The target is large ribosomal subunit protein bL9 from Clostridia, possibly just one domain of it: MKVILTEGVKKLGQAGDVIEVKRGYAENFLFKKGLAVPATAAHMNEVQAKAKAKADNEAKQLEEARKISDELSGKHIEMKVKTGSGGRLYGTITAQNIAGFLQEDGYSVDKRDITLAESVKTVGVYEVTIRLHPSISTKLYIDVKSEE

The starting antibody Fv, with its heavy (H:) and light (L:) chains each numbered sequentially, is: VH: EVQLQESGPSLVKPSQTLSLTCSVTGDSITKGRWSWIRKFPGNKLEYMGYIKYDGSTNYHPSLKSRISITRDTSKNQYYLQLNSVTTEDTATYYCARYNYFYWGQGTSVTVSS VL: DIVLTQSPATLSVTPGDSVSLSCRASQSVSKNLHWYQQKSHESPRLLIKYASQLESGIPSRFSGSGSGTDFTLSINSVETEDFGMYFCQQSKTNLLTFGGGTKLEIK

Structure prediction before any mutation:
């Protein structure tokens, strides 16, 4: 009988796979353990609909990430900080600070997806990498200046 | 694909309120930053203001006393109200997503007796 | 307010000519300057973002350069569809400002 695996099963396949097995094995083991369901027309339709919805959502997220990347790529954010002699910073520039500026411009970016290319110790221009999607990252810049 | 479309009257009398609607498709106005821009006769462009995803607004200082930007998230629309208009408010009005990426077609508004 | 001054106001050329349009800011905008084309009865079309980045779908004959206060839009070998208005816009501040425009017209 044909069954749809609901999770990965060693030697059989991955979640969502349709496989042929003996009826006794399906009924006494796979169904009883919750590892598969019968491959009825209803279950096959449900699996296909779920796969399509997931693919559609992933494509939408990728397209949204591309739009945001196009809007942010090459942006310069001015950040004024307290400094001492020679333009050395007393504080630090954090991913949280950068996320705050982006949120003010309407971009919801998690601080864990923000990477500074180098430690910010002095005034100057620094590259920041923003991960928007597993396959999309973009670069922008912070212009660190004295608050004075 | 993000599309913006302006709608509203093409003729408004002086001292009245100009009311325009921007209908957005292909993106949600609960994300990003949504603006109104106008182009005067003679090709001068003026940023008017925006509404953010959280409903907060920012207005051009010269318009702050007369302008209101609001939204209806259930309709995915945002609105411009400009009070006490004069003939100097005659312009083509655009809605746009902030950061220059998407513009509406524009709607021409004449302020005249 | 950051004032953007574009020059020349009008530029008359023959298709095939190469041209440069200038935008000067009253104070530094770093690289936060963008270029648009607008033809009659159309909405503005983004050409160049962040001074020098060509927008997707824009022909490679368009290029931008500059930083700070002085910016240039270049069109290598003008084509007939390039005639129209060109303007710059800065996004350094929330009070966005536009240049007065340069009209590119056929000679």
């Amino acid at each position: 009988m044909k069954v749809i695996l609901t999770e990965g099963v060693k030697k059989l396949g991955q979640a969502g796979d349709v496989i042929e097995v003996k009826r006794g094995y399906a009924e006494n083991f796979l169904f009883k353990k919750g590892l598969a369901v019968p491959a009825t027309a209803a279950h096959m339709n449900e699996v296909q609909a779920k796969a399509k919805a997931k693919a559609d959502n992933e494509a939408k997220q990728l397209e949204e990430a591309r739009k945001i990347s196009d809007e942010l790529s090459g942006k310069h954010i001015e950040m004024k900080v307290k400094t001492g002699s020679g333009g050395r910073l007393y504080g630090t520039i954090t991913a949280q600070n950068i996320a705050g500026f982006l949120q003010e411009d309407g971009y919801s970016v998690d601080k864990r997806d923000i990477t500074l290319a180098e430690s910010v110790k002095t005034v100057g221009v620094y590259e920041v990498t923003i991960r928007l999607h597993p396959s999309i990252s973009t670069k922008l810049y912070i212009d660190v200046k004295s608050e004075e | 694909e993000v599309q913006l479309q302006e709608s509203g009257p093409s003729l408004v009398k002086p001292s009245q309120t100009l009311s325009l609607t921007c209908s957005v498709t292909g993106d949600s106005i609960t994300k990003g930053r949504w603006s109104w821009i106008r182009k005067f006769p003679g090709n001068k462009l003026e940023y008017m203001g925006y509404i953010k995803y959280d409903g907060s607004t920012n207005y051009h200082p010269s318009l702050k006393s007369r302008i209101s930007i609001t939204r209806d998230t259930s309709k995915n629309q945002y609105y411009l109200q400009l009070n006490s208009v004069t003939t100097e408010d005659t312009a083509t009005y655009y809605c746009a997503r902030y950061n220059y990426f998407y513009w509406g077609q524009g709607t021409s508004v004449t302020v005249s007796s | 307010d950051i004032v953007l001054t574009q020059s020349p106001a009008t530029l008359s050329v023959t298709p095939g000519d190469s041209v440069s349009l200038s935008c000067r800011a009253s104070q530094s905008v770093s690289k936060n300057l963008h270029w648009y084309q607008q033809k009659s009865h159309e909405s503005p079309r983004l050409l160049i973002k962040y001074a020098s980045q060509l927008e997707s779908g824009i022909p490679s004959r368009f290029s931008g350069s500059g930083s700070g206060t002085d910016f240039t839009l270049s069109i290598n070998s003008v084509e007939t569809e390039d005639f129209g208005m060109y303007f710059c816009q800065q996004s350094k501040t929330n009070l966005l400002t536009f240049g007065g425009g340069t009209k590119l017209e056929i000679k």

All structures and binding effects described here are computed predictions, not measurements.

## Trial 1: L:Y50L

In the starting design, our first baseline, L:Y50 in CDR-L2 hydrogen-bonds to the backbone of target E71 and packs against S73, G74 and K75. With leucine here, predicted affinity decreases sharply. The antibody adopts a different pose, in which L:L50 only grazes target D105. Leucine has neither the hydroxyl nor the flat ring, which probably anchor the original arrangement together.

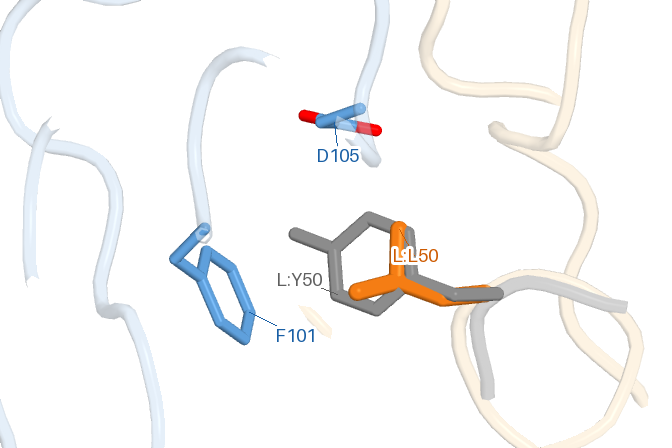
L:Y50L near target F101 and D105, with the old binder overlaid on the new pose, the old side chain gray, the new one orange and target residues blue. Each close-up shows one of several predicted models, with close polar atoms joined by dashes; some don't hold up in repeat predictions, and the text doesn't count them.

## Trial 2: H:Y102D

H:Y102 in CDR-H3 lightly touches target K67 and E71. The aspartate variant is predicted to bind far worse, and its position on the target is uncertain. An added negative charge may be unwelcome near E71, or the ring may help support the loop.

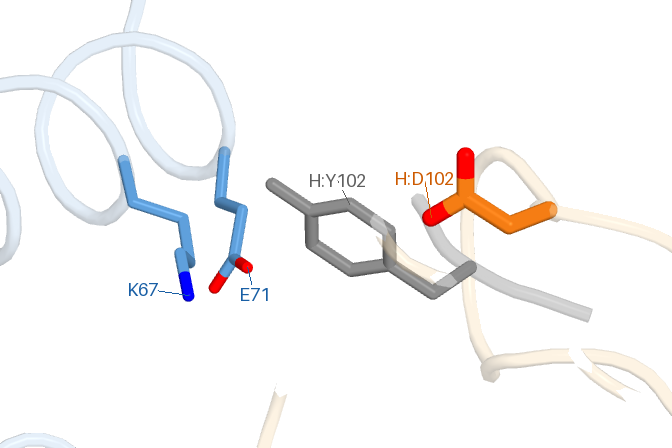
H:Y102D with target K67 and E71.

## Trial 3: H:G32S and H:F101N

H:G32 in CDR-H1 just reaches target G106, while H:F101 in CDR-H3 makes no lasting contact. Together, the substitutions are predicted to impair binding severely. No reliable pose emerges. Glycine allows tight spacing and unusual backbone angles that serine may not, but either change could be responsible.

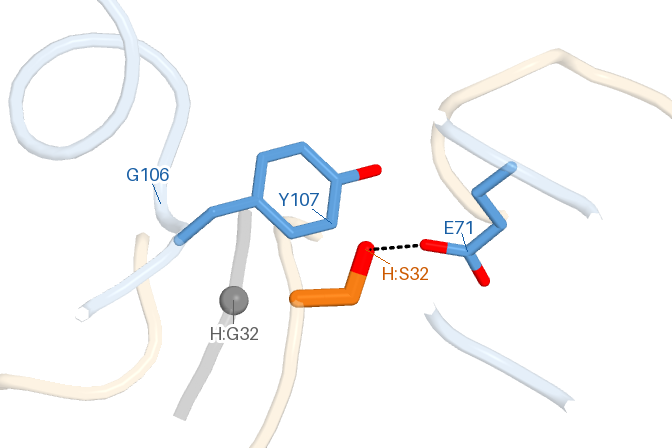
H:G32S with target E71, G106 and Y107.

## Trial 4: H:N99Y and L:K49H

H:N99 in CDR-H3 hydrogen-bonds to target Y107. The framework residue L:K49 forms a salt bridge and a backbone hydrogen bond with target D70. Predicted affinity is much lower for this pair, and the antibody cannot be placed with confidence. Tyrosine may crowd the interface, and histidine, shorter and mostly neutral, is a poor stand-in for lysine.

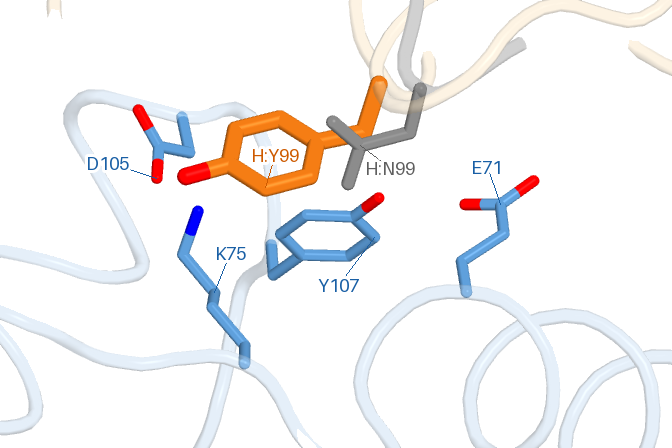
H:N99Y overlaid on the baseline pose, with target E71, K75, D105 and Y107.

## Trial 5: L:N32S

L:N32 in CDR-L1 packs against target H76 and hydrogen-bonds to its backbone. Serine is predicted to bind much worse, leaving the pose unresolved. Although also polar, it is probably too short to reach that backbone while preserving the packing.

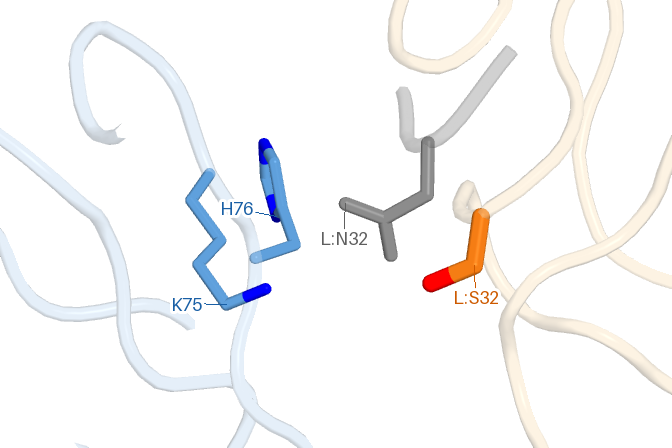
L:N32S with target K75 and H76.

## Trial 6: H:K52R and L:Y50I

H:K52 in CDR-H2 skims target Q103 and E104, while L:Y50 lies along the stretch from E71 to K75. Predicted affinity decreases steeply, with no dependable model of the complex. Like leucine in trial 1, isoleucine removes both ring and hydroxyl. That could be enough, though the arginine's effect is not separated.

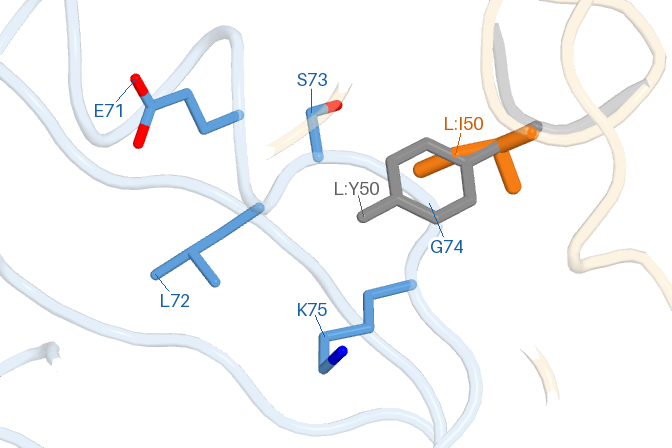
L:Y50I overlaid on the baseline pose, with target E71 through K75.

## Trial 7: H:Y98E

H:Y98 in CDR-H3 makes only glancing contact with target D105. Glutamate is predicted to impair binding greatly, and no clear pose is found. It would put one carboxylate near another, so repulsion is plausible, as is lost aromatic packing. Even a lightly contacting position can be sensitive.

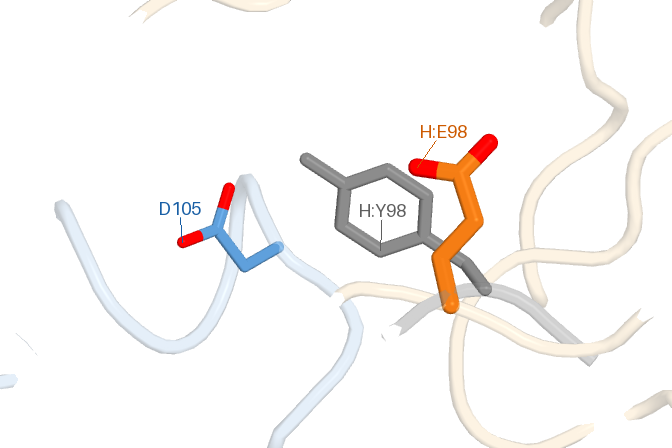
H:Y98E overlaid on the baseline pose, with target D105.

## Trial 8: L:N94H

L:N94 in CDR-L3 brushes target E104 and D105. With histidine, predicted affinity increases, and this variant becomes the baseline. The contacts do not explain the gain: L:H94 has no consistent partner in this model, and the hydrogen bond from H:Y53 to target Q103 disappears.

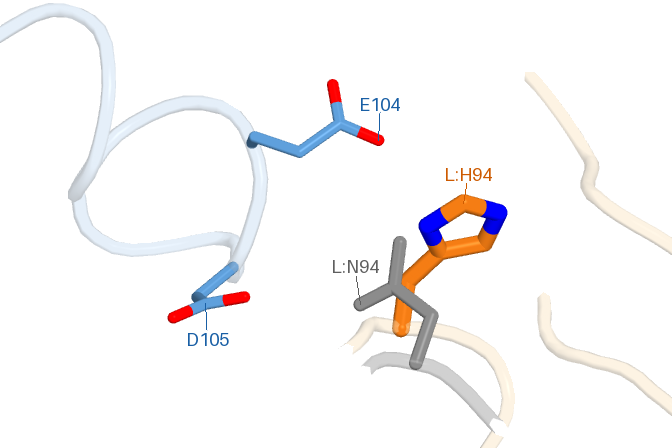
L:N94H with target E104 and D105.

## Trial 9: H:Y50F and L:K92R

H:Y50 in CDR-H2 barely reaches target E104, and L:K92 in CDR-L3 forms a salt bridge with target E78. Predicted affinity is essentially unchanged, so the baseline stays.

H:F50 keeps the light contact, and L:R92 keeps the bridge but approaches the like-charged target K80. Elsewhere, H:R97 gains a bridge to target E64, H:F101 packs on E71 and L:H94 on D105. Both substitutions preserve the basic chemistry, which may be why they are tolerated.

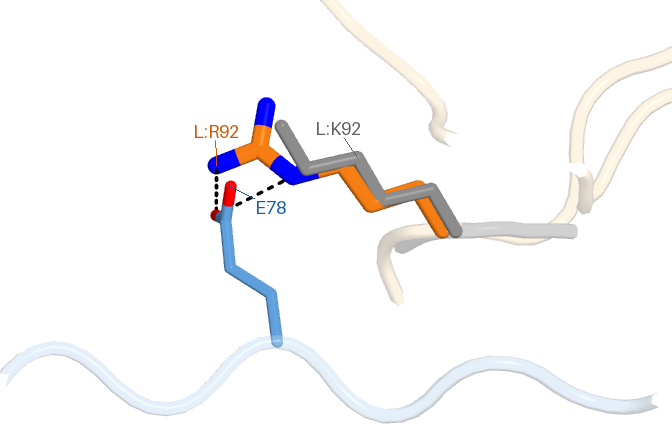
L:K92R with target E78.

## Trial 10: H:G32N and L:N32T

H:G32 sits at the edge of target G106, and L:N32 holds the backbone of target H76. This combination is predicted to bind far worse and yields no trustworthy pose. Threonine probably shares serine's short reach, and asparagine may not fit where glycine did. Their contributions cannot be told apart.

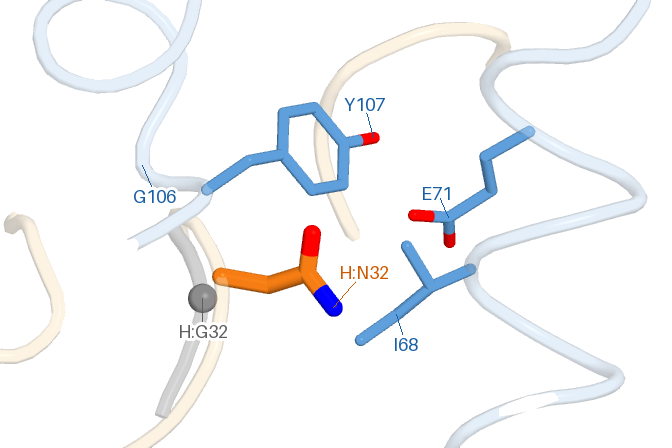
H:G32N overlaid on the baseline pose, with target I68, E71, G106 and Y107.

## Trial 11: H:Y100F and L:S30E

H:Y100 in CDR-H3 packs on target E71. L:S30 in CDR-L1 rests against target H76 and hydrogen-bonds to D143. The variant is predicted to bind about as well as the baseline and is not kept.

H:F100 has no persistent contact, though H:Y98 and H:F101 gain packing and H:Y53 regains its bond to target Q103. L:E30 stays against target H76 and forms a salt bridge with K145, but lies near the acidic E78 and D143. Attraction and repulsion may roughly cancel.

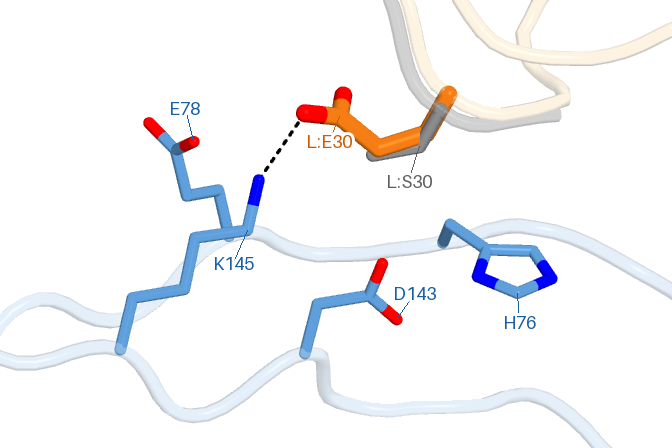
L:S30E with target H76, E78, D143 and K145.

## Trial 12: H:G26P and H:F101R

The backbone of H:G26 in CDR-H1 hydrogen-bonds to target K67, while H:F101 has no regular partner. The pair is predicted to improve binding, and both substitutions join L:N94H in the baseline.

H:P26 loses the hydrogen bond, but H:R101 forms a salt bridge with target D70. H:R33 and H:Y50 gain bonds to the backbones of target D105 and E104, respectively, and H:R97 bridges to E64. Arginine suits this acidic helix, and proline may stiffen its own loop, but neither is tested alone.

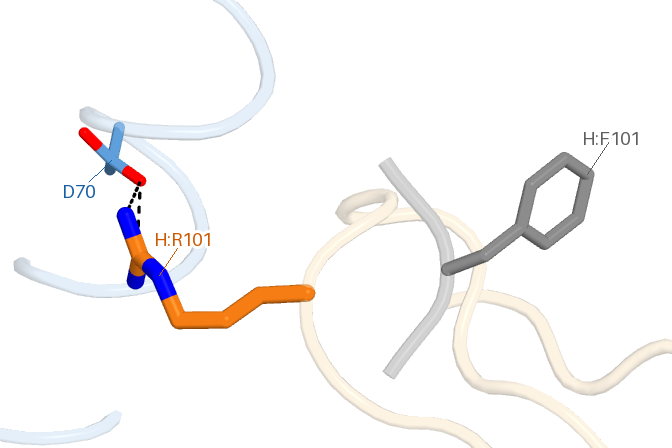
H:F101R with target D70, the old binder overlaid on the new pose.

## Trial 13: H:Y100F and L:K92S

In the current baseline, H:Y100 makes no sustained contact, and L:K92 still pairs with target E78. Predicted affinity stays about level, and neither substitution is carried forward. H:F100 remains without a partner, while L:S92 gives up the bridge and just touches target F101. Together with trial 9, this suggests the E78 bridge is dispensable.

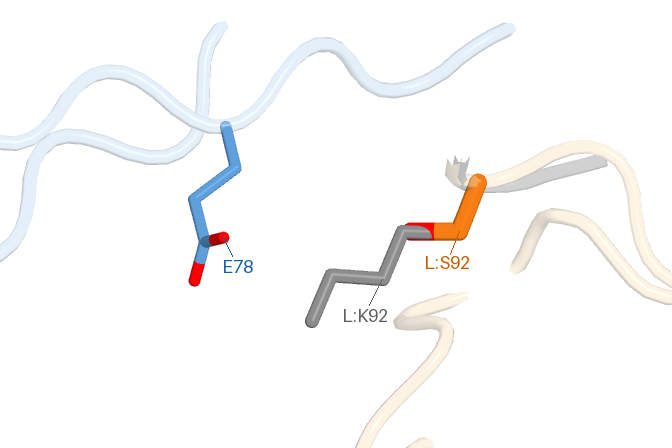
L:K92S with target E78.

## Trial 14: L:Q53T and L:H94N

L:Q53 in CDR-L2 grazes target S73 and G74. L:H94 now packs against target F101, E104 and D105 and hydrogen-bonds to D105. With threonine and the original asparagine, predicted affinity is lower, so the baseline stands.

L:T53 loses contact, and L:N94 offers only a hydrogen bond to target E104. H:N99 gains a backbone bond to target E71, while H:R33 loses its own to D105. In line with trial 8, histidine's ring seems to suit this helix better, although L:Q53T may contribute.

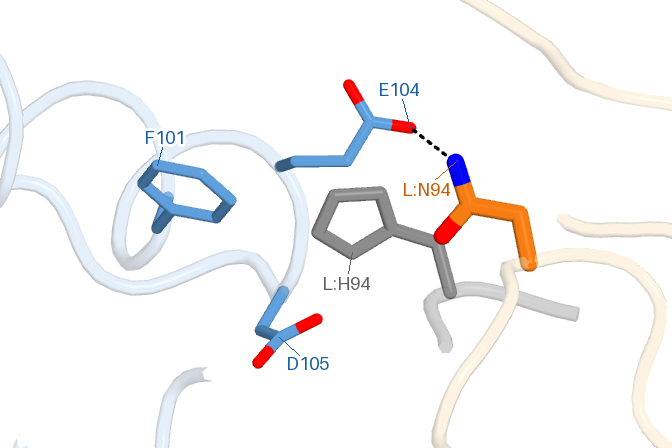
L:H94N with target F101, E104 and D105.

## Trial 15: H:Y98F and L:N32E

H:Y98 now packs on target Y107, and L:N32 retains its hold on target H76. The variant is predicted to bind worse and is set aside.

H:F98 packs on target D105 and Y107, while L:E32 keeps the H76 contacts and adds a salt bridge to K75. However, L:S30 loses its packing on target H76 and H:R97 its bridge to E64, though H:D27 is relieved of repulsion from E64. The longer glutamate may shift the interface, but the missing tyrosine hydroxyl could also matter.

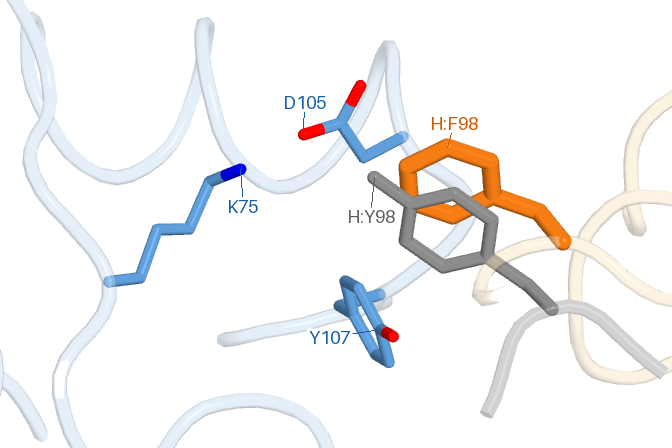
H:Y98F with target K75, D105 and Y107.

## Trial 16: L:K49H and L:Y50W

L:K49 hydrogen-bonds to the backbone of target D70. L:Y50 bonds to the E71 backbone and packs along target E71 through K75. Predicted affinity decreases drastically, and the modelled placement is unreliable. Tryptophan is aromatic but bulkier and lacks the hydroxyl, so a ring alone may not suffice. L:K49H, also present in trial 4, could equally be the cause.

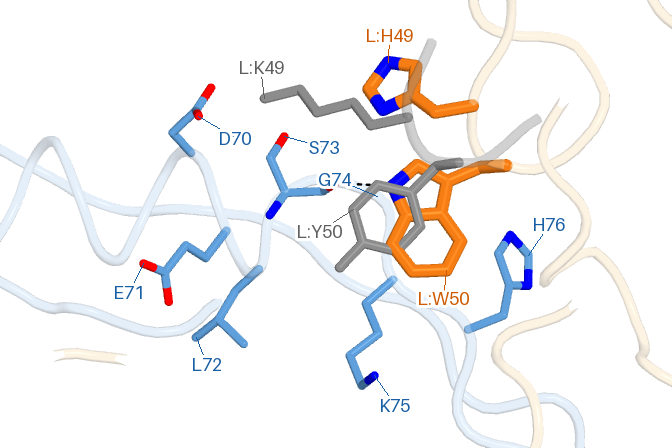
L:Y50W and L:K49H with target D70 through H76.

## Trial 17: H:Y53T and H:Y98I

H:Y53 in CDR-H2 covers target G106, Y107 and S108, and H:Y98 also packs on Y107. Replacing both is predicted to impair binding, and the baseline is retained.

H:T53 hydrogen-bonds to the backbone of target G106, while H:I98 only brushes E71. H:R33 gains contacts with target Y107 but loses its D105 salt bridge, and H:Y50 and H:K52 lose their bonds to E104. The smaller, branched side chains probably cannot replace the rings' broad packing.

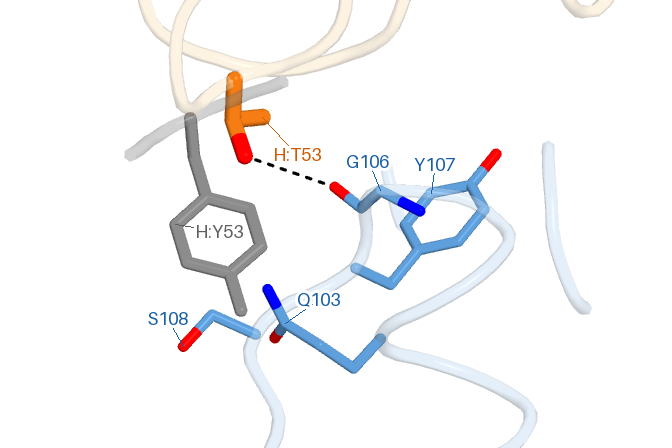
H:Y53T with target Q103, G106, Y107 and S108.

## The resulting design

The best design comes from trial 12 and carries L:N94H, H:G26P and H:F101R. It is predicted to bind better than the starting antibody, with a confidently modelled interface.

Its sequence is: VH: EVQLQESGPSLVKPSQTLSLTCSVTPDSITKGRWSWIRKFPGNKLEYMGYIKYDGSTNYHPSLKSRISITRDTSKNQYYLQLNSVTTEDTATYYCARYNYRYWGQGTSVTVSS VL: DIVLTQSPATLSVTPGDSVSLSCRASQSVSKNLHWYQQKSHESPRLLIKYASQLESGIPSRFSGSGSGTDFTLSINSVETEDFGMYFCQQSKTHLLTFGGGTKLEIK

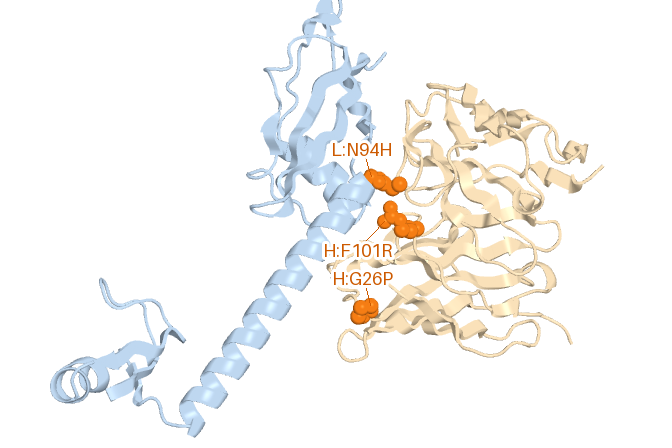
The whole final complex, with the target pale blue, the binder pale orange and side chains that differ from the start as orange spheres.

## What this target wants

The predictions favor side chains that fit closely along target E71 through H76 and hydrogen-bond to its backbone. Tyrosine at L:50 and asparagine at L:32 have the clearest support, since single substitutions at each sharply lower predicted affinity.

Against the target's acidic helices, the models favor positive and hydrogen-bonding groups. H:R97 pairs with target E64 and E71, H:R101 with D70, H:K52 with E104 and H:R33 with D105, although none of these bridges is tested in isolation. Histidine is preferred over asparagine at L:94, beside target F101, E104 and D105. Tyrosines at H:53 and H:98 supply packing on the target loop around Y107.

The clearest things to avoid are acidic replacements for H:Y98 or H:Y102, an aliphatic residue at L:50 and a shorter one at L:32. Paired trials also argue, less firmly, for keeping H:G32, H:N99 and L:K49, while L:30, L:92, H:50 and H:100 tolerate the changes tried. An extra salt bridge does not by itself ensure higher predicted affinity, so weigh it against nearby charges and the contacts lost elsewhere.